The target was a BrnT family toxin from an Anaerolineales bacterium.

Target sequence: MEFEWDEQKAQGNILKHRIHFRQVIPAFFDPFRLEYADPEQSEERIRLIGQVQGRIVFVVYTWRGDAVRIISARKATKDEREKYNAG

Starting antibody Fv, numbered sequentially along each chain: VH: QVQLVQSGAEVKKPGASVKVSCKASGYLALVPLIHWVRQAPGQGLEWMGRIDVGVNLTKYAPRLQDRVTMTRDTSTSTVYMELSSLRSEDTAVYYCASAWEGRYYWGQGTTVTVSS VL: DVVMTQSPLSLPVTLGQPASISCKSSQSLVDSNGRNYLNWFQQRPGQSPRRLIYQASIRVPGVPDRFSGSGSGTDFTLKISRVEAEDVGVYYCLQSFYDPYLFGQGTRLEIK

Predicted structure:
Amino acid sequence: MEFEWDEQKAQGNILKHRIHFRQVIPAFFDPFRLEYADPEQSEERIRLIGQVQGRIVFVVYTWRGDAVRIISARKATKDEREKYNAG
Amino acid sequence: QVQLVQSGAEVKKPGASVKVSCKASGYLALVPLIHWVRQAPGQGLEWMGRIDVGVNLTKYAPRLQDRVTMTRDTSTSTVYMELSSLRSEDTAVYYCASAWEGRYYWGQGTTVTVSS
Amino acid sequence: DVVMTQSPLSLPVTLGQPASISCKSSQSLVDSNGRNYLNWFQQRPGQSPRRLIYQASIRVPGVPDRFSGSGSGTDFTLKISRVEAEDVGVYYCLQSFYDPYLFGQGTRLEIK
């Protein structure tokens, strides 16, 4: 699976959330991750709740060809962690 | 094993439907995009559509969208392609395909023959 | 819909000589970050296709370095620096920028 992002957005994500997009890549291989589409966006954005080394992250991405384009990444909220743990 | 394994050959009459399965194993079971591509005898490749198995979203080629349906069974890492109202020009080898680390992995192909 | 045009459709080549295949798109395949969503596939006789090149110029691991891709936007080229007997088959370009994905018509490479 191929990953890409806008470098300016990746830098902004570090400033805002202290997470680089590269650091969330393992969440895409979490067998217990949750994914769902966002029907309110004109672009087909996908939301992912997954684990990286014991931390639960929330990732927004879209497809660009066969590549995953990461748009944003942050720590999961309490409600999002509860969704992940309920499974 | 890292592979896509498809169901066996089918012989159908015009007007019938066919449903081809594609099971992903190994790392391919983690890849959510599965494409379907067909090739009529002696002809080029035709992209039929894709399914995102993670969120159950499909995109179909406009030429086929009225006749093609793609579905998933996440518990078995299997996708299905169903083509209805078959015609003789639908005679082809049908492939599923998925991308991993720059490489495209293809199923072995399923021959569908439509004859009267 | 995007139109993908390959040329030539038939390419007889002498062993050890170079080969060049053109693929043209009716619409630009480059995104705002400079990535080109153009792929090259090879299909040997009796086999499933395999990807050789993605993003116009990136060689898939394990593909011999005699294969190279170039071009941007609408005009793309696949080159084989020295054709070998195992290179016989049909070569397809594929655009993956717009839906629907569309293959070129194919170029049949044969040893003359």

All structures and binding effects described here were computed, not measured, and may be mistaken.

The first variant carried heavy D52I in CDR-H2, where Asp52 had formed a hydrogen bond with target Trp63. Following D52I, the target was predicted to be bound better than by the starting design, and the variant became the baseline. Ile52 lay against target Ile46 and Trp63. Elsewhere, heavy Arg50 gained a salt bridge with target Glu44, while heavy Leu30 lost its backbone hydrogen bond to target Arg33. Ile46 and Trp63 offer a largely nonpolar strand surface, which probably suited a branched hydrocarbon better than a carboxylate that must shed water to approach it.

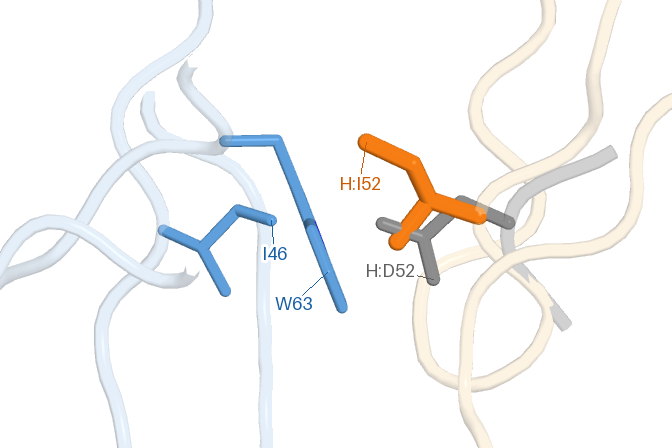
Heavy D52I is shown with target Ile46 and Trp63, with the old side chain in gray, the new one in orange and target residues in blue. Only one of the repeated predictions is pictured each time, with dashes for its possible hydrogen bonds; some don't hold up in repeat predictions, and the text doesn't count them.

Heavy V55I lengthened a CDR-H2 side chain that rested against target Glu35, Tyr36 and Ile46. Carrying V55I, the antibody was predicted to be a weaker binder than the baseline, and Val55 was kept. Ile55 retained those neighbors and also reached target Ala37, and the backbone hydrogen bond from heavy Leu30 to target Arg33 returned. These added contacts did not explain the decline, although valine may already have filled the space comfortably.

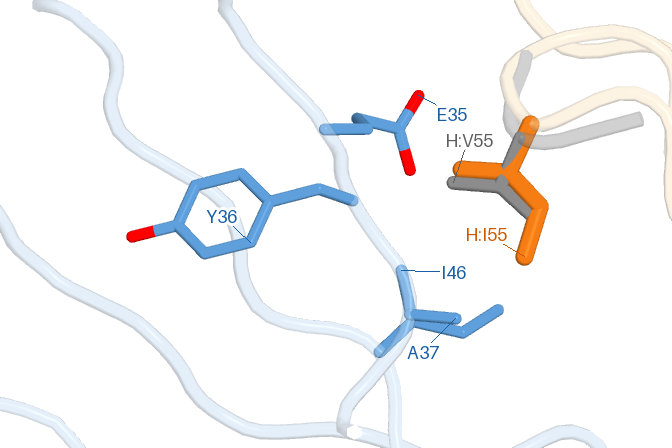
Heavy V55I is shown with target Glu35, Tyr36, Ala37 and Ile46.

Heavy L33N placed an amide in CDR-H1, where Leu33 lay against target Trp63. The substitution compromised predicted affinity for the target and was not retained. Asn33 still touched Trp63, but light Tyr101 no longer sat closely against target Gly65. A shorter, polar side chain was probably a poorer match for the indole ring than leucine, and the change may also have disturbed the neighboring light-chain contact.

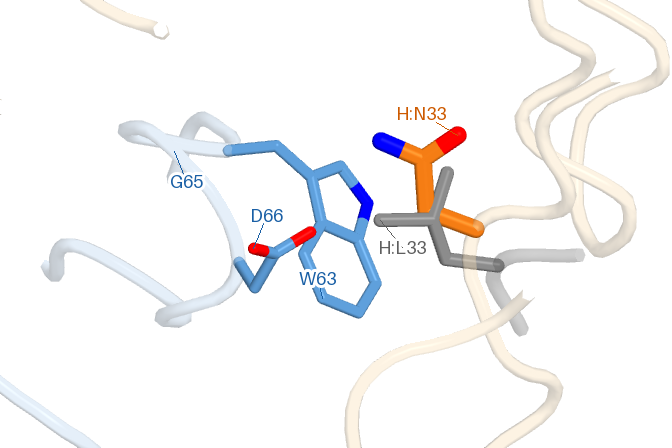
Heavy L33N is shown with target Trp63, Gly65 and Asp66.

Heavy G54K added a long, basic side chain to CDR-H2, where Gly54 had only grazed target Glu35. With G54K introduced, the computed affinity held roughly steady, and the baseline was unchanged. Lys54 ran alongside Glu35 and formed a hydrogen bond with the backbone of target Arg33, but no salt bridge with the glutamate appeared. The cost of ordering such a flexible side chain may have offset the new contacts.

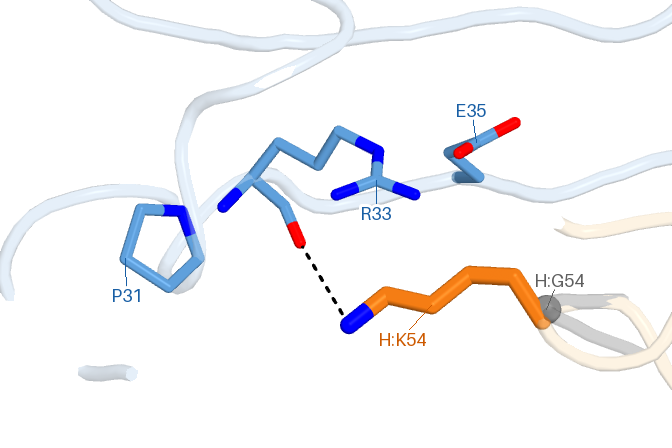
Heavy G54K is shown with target Pro31, Arg33 and Glu35.

Heavy L30S altered a CDR-H1 residue that, in the baseline, made only marginal contact with target Met1 and Arg33. Relative to the baseline, L30S made the antibody an essentially equivalent binder in the predictions, and Leu30 was kept. Ser30 merely brushed Arg33. Since a large nonpolar side chain and a small polar one performed alike, this position probably lay at the rim of the interface and contributed little.

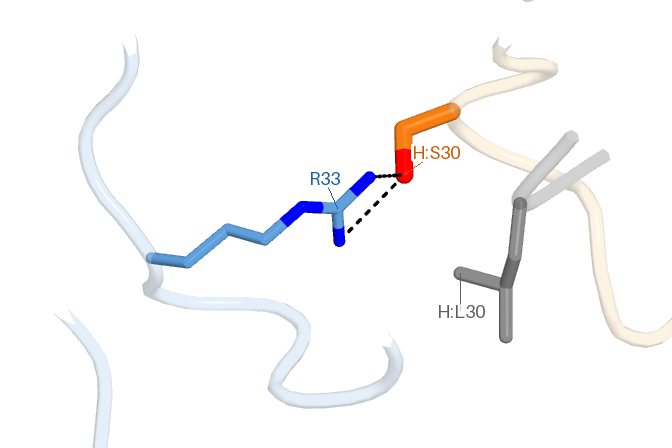
Heavy L30S is shown with target Arg33.

Light Y101H exchanged one aromatic ring for another in CDR-L3, where Tyr101 lay against target Gly65 and formed a hydrogen bond with its backbone. Following Y101H, the target was expected to be bound worse than by the baseline, so the tyrosine stayed. His101 preserved the contact with Gly65 but not the hydrogen bond. Glycine leaves the backbone of a loop accessible, and the shorter histidine probably could not reach it as the tyrosine hydroxyl had.

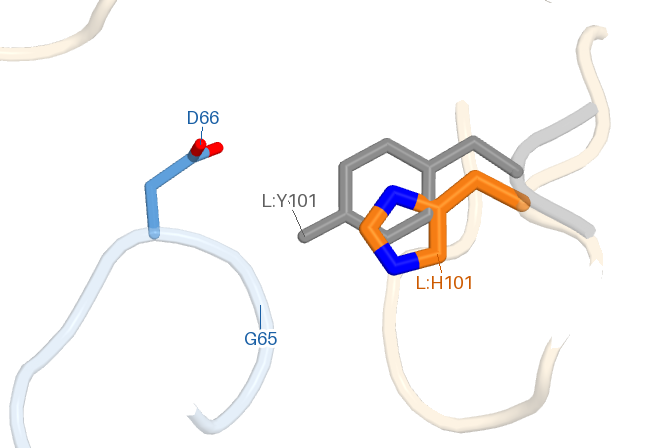
Light Y101H is shown with target Gly65 and Asp66.

Light Y98H made the same exchange at a CDR-L3 position with no persistent target contact. Carrying Y98H, the antibody was modelled as a stronger binder than the baseline, and the substitution was carried forward with heavy D52I. His98 made no lasting contact either, but light Asn33 in CDR-L1 gained a hydrogen bond to target Arg69. Any benefit was therefore probably indirect, perhaps through a small adjustment of the adjacent loop, although the contacts did not establish a mechanism.

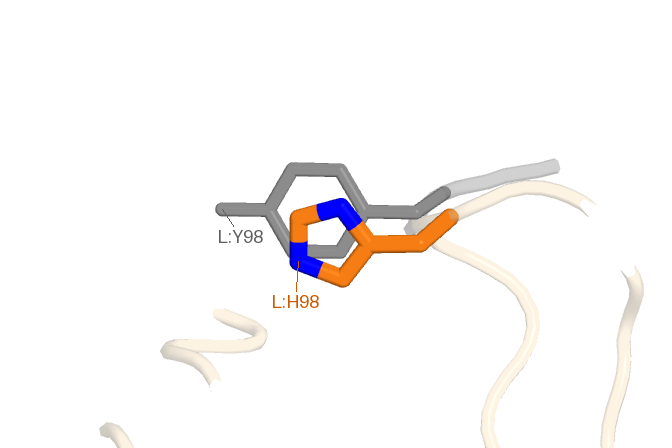
Light Y98H is shown, with no target residue close enough to be drawn.

Heavy I52R put a long, positively charged side chain where Ile52 lay against target Ile46 and Trp63. The substitution severely compromised predicted affinity, and Ile52 was retained. The variant could not be placed reliably on the target, so no new contacts could be assigned. Although target Glu44 was nearby, the nonpolar patch probably accommodated neither the bulk nor the charge of arginine. Together with the earlier result for aspartate, this suggested that the position disfavored a charge of either sign.

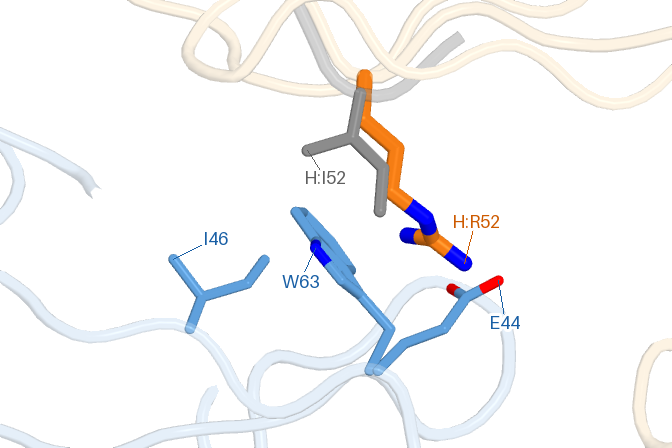
Heavy I52R is shown with target Glu44, Ile46 and Trp63.

Heavy L33W enlarged the CDR-H1 side chain that rested on target Trp63. With L33W introduced, the predicted affinity fell sharply, and the baseline stood. The modelling yielded no dependable arrangement of the complex. Two tryptophans can pack favorably when there is room, but the space beside Trp63 was probably too confined for a second indole. Nonpolar character alone was evidently not enough at this position.

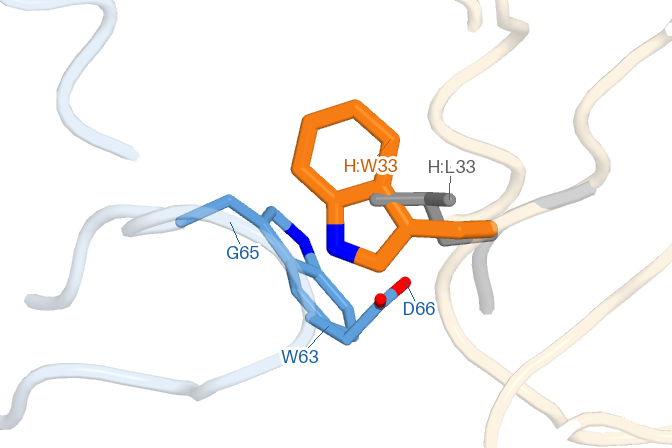
Heavy L33W is shown with target Trp63, Gly65 and Asp66, with the variant superimposed on the pose of the earlier design.

Heavy G54S introduced a small hydroxyl side chain where Gly54 made only glancing contact with target Glu35. Relative to the baseline, G54S made the antibody a better predicted binder, and it joined heavy D52I and light Y98H in the new baseline. Ser54 sat against Glu35 and formed a hydrogen bond with it. Unlike lysine, which had bonded to the Arg33 backbone instead, serine engaged the glutamate with a short side chain that has little flexibility to lose. This probably accounted for the difference between the two substitutions.

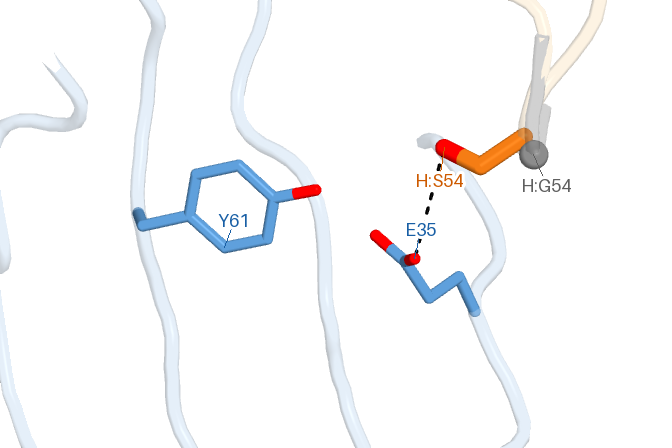
Heavy G54S is shown with target Glu35 and Tyr61.

Heavy R103D reversed the charge of a CDR-H3 residue that had no sustained contact with the target. Following R103D, the target was predicted to be bound worse than by the baseline, and Arg103 was kept. Asp103 also stayed clear of the target, while the hydrogen bond between light Asn33 and target Arg69 disappeared. Direct contacts at position 103 did not explain the result. The binding site is rich in acidic residues, including target Glu2, Glu4 and Asp66, so longer-range repulsion was plausible, as was a change in the shape of the loop.

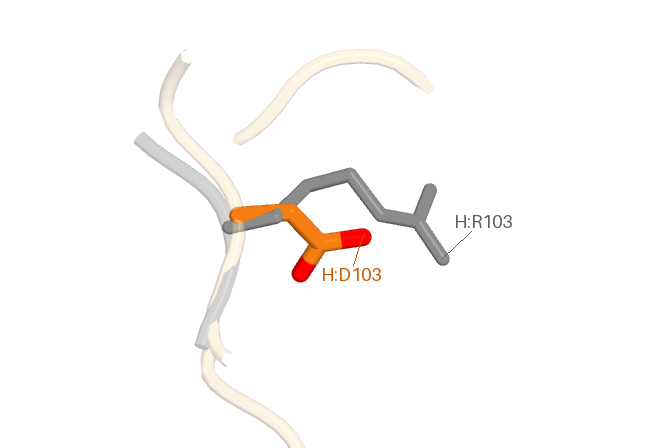
Heavy R103D is shown, with no target residue near enough to appear.

Light N33D converted an amide to a carboxylate in CDR-L1, where Asn33 formed a hydrogen bond with target Arg69. Carrying N33D, the antibody was computed to bind about as well as the baseline, and the substitution was not adopted. Asp33 formed a salt bridge with Arg69 but also lay close to the like charge of target Asp6. Attraction and repulsion probably cancelled in this mixed patch, leaving no advantage over the neutral amide.

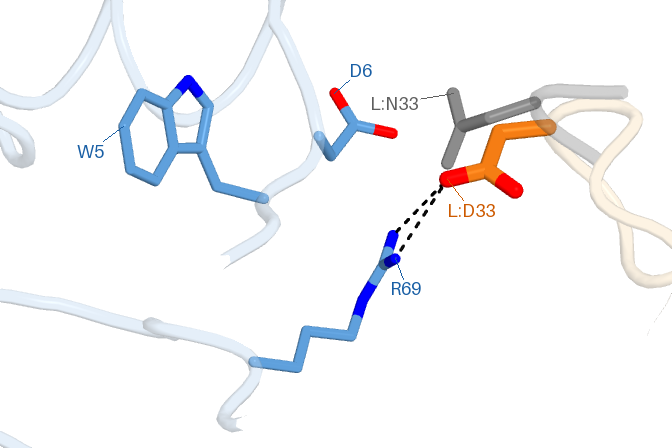
Light N33D is shown with target Trp5, Asp6 and Arg69.

Heavy I52D restored the original aspartate, now alongside heavy Ser54 and light His98, in place of the isoleucine that contacted target Ile46 and Trp63. The substitution greatly compromised modelled affinity, and Ile52 remained. Asp52 recovered its hydrogen bond to Trp63 but gave up the nonpolar contacts. Heavy Ser54 also lost its close fit against target Glu35, and light Asn33 lost its hydrogen bond to target Arg69. The result agreed with the first variant and suggested that the other retained substitutions could not compensate for leaving this nonpolar patch poorly covered.

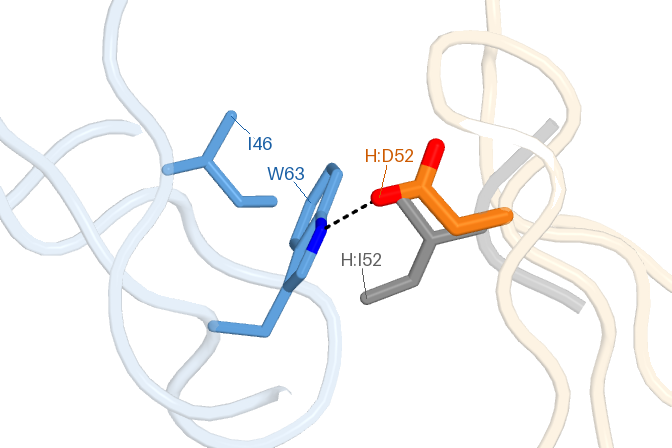
Heavy I52D is shown with target Ile46 and Trp63.

Heavy L33V shortened the leucine that lay against target Trp63 while keeping the position nonpolar. With L33V introduced, the expected affinity fell steeply, and Leu33 was kept. Val33 still touched Trp63, but light Asn33 lost its hydrogen bond to target Arg69. Light Arg35 also ceased to lie near the like charge of Arg69, a change that would not itself be harmful. The contacts accounted poorly for so large a decline. Because asparagine, tryptophan and valine all fared worse, the position probably required the particular reach and shape of leucine, perhaps to set how the antibody sat on the target.

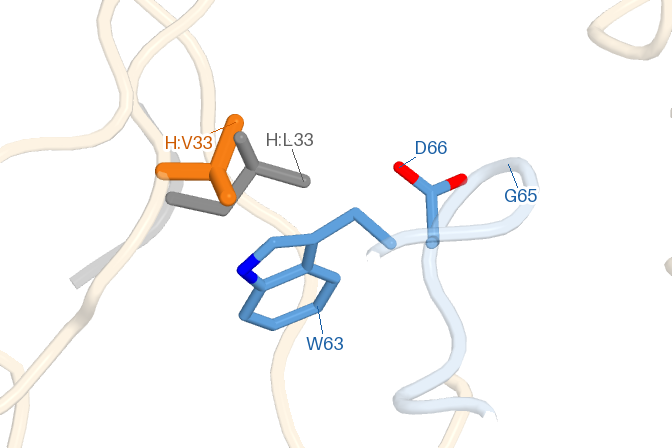
Heavy L33V is shown with target Trp63, Gly65 and Asp66.

Light Y101S removed the CDR-L3 ring that lay against target Gly65 and hydrogen bonded to its backbone. Relative to the baseline, Y101S made the antibody a poorer predicted binder, and Tyr101 was retained. Ser101 made no stable contact with the target, and the surrounding interface shifted. Light Asn33 formed a hydrogen bond with the backbone of target Trp5 instead of with Arg69, and light Phe97 came to rest against target Arg64. Light Asp31 lost its salt bridge with Arg69, and heavy Ser54 lost its close fit against target Glu35. Histidine had kept a ring and serine a hydroxyl, but neither matched tyrosine, which suggested that the ring was needed to hold the hydroxyl within reach of Gly65.

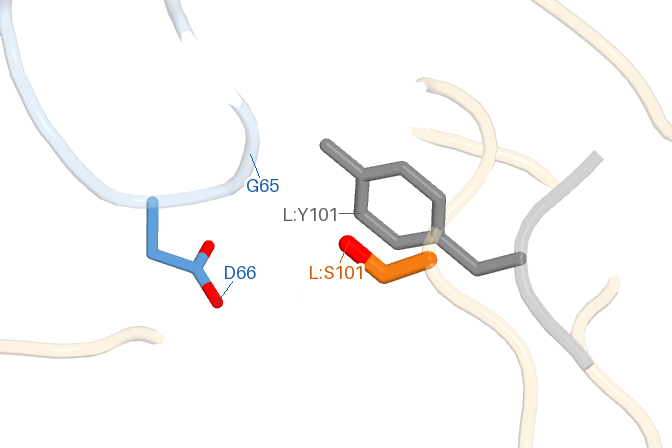
Light Y101S is shown with target Gly65 and Asp66.

The best design overall combined heavy D52I/G54S with light Y98H. It was predicted to bind far better than the starting design, and its interface was modelled with moderate confidence.

Final sequence: VH: QVQLVQSGAEVKKPGASVKVSCKASGYLALVPLIHWVRQAPGQGLEWMGRIIVSVNLTKYAPRLQDRVTMTRDTSTSTVYMELSSLRSEDTAVYYCASAWEGRYYWGQGTTVTVSS VL: DVVMTQSPLSLPVTLGQPASISCKSSQSLVDSNGRNYLNWFQQRPGQSPRRLIYQASIRVPGVPDRFSGSGSGTDFTLKISRVEAEDVGVYYCLQSFHDPYLFGQGTRLEIK

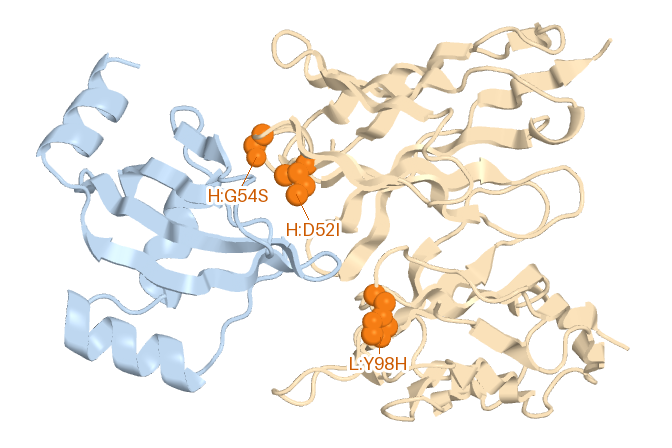
The whole final complex is shown with the target in pale blue, the antibody in pale orange and the side chains that differ from the start as orange spheres.

Taken together, the predictions favored closely fitted aliphatic side chains on the strand surface around target Trp63 and Ile46, namely leucine at heavy 33, isoleucine at heavy 52 and valine at heavy 55. Beside that patch, they favored a short hydrogen bond donor at heavy 54 for target Glu35, and tyrosine at light 101 for the Gly65 backbone. Histidine at light 98 and arginine at heavy 103 were preferred without direct contact, whereas heavy 30 tolerated serine and light 33 accepted an amide or an acid.

The modelled interface also relied on positions that were not varied. Heavy Pro32 lay against target Trp63, and heavy Trp100 against Met1 and Phe29. Polar and basic side chains met the acidic residues of the target: heavy His35, heavy Tyr104 and light Arg51 at Asp66, light Arg35 and Tyr37 at Glu4, and heavy Arg50 at Glu44. Light Asp31 paired with target Arg69. The changes that the predictions disfavored were a charge of either sign at heavy 52, a larger, smaller or polar residue at heavy 33, extra bulk at heavy 55, a shorter side chain at light 101 and an acid at heavy 103.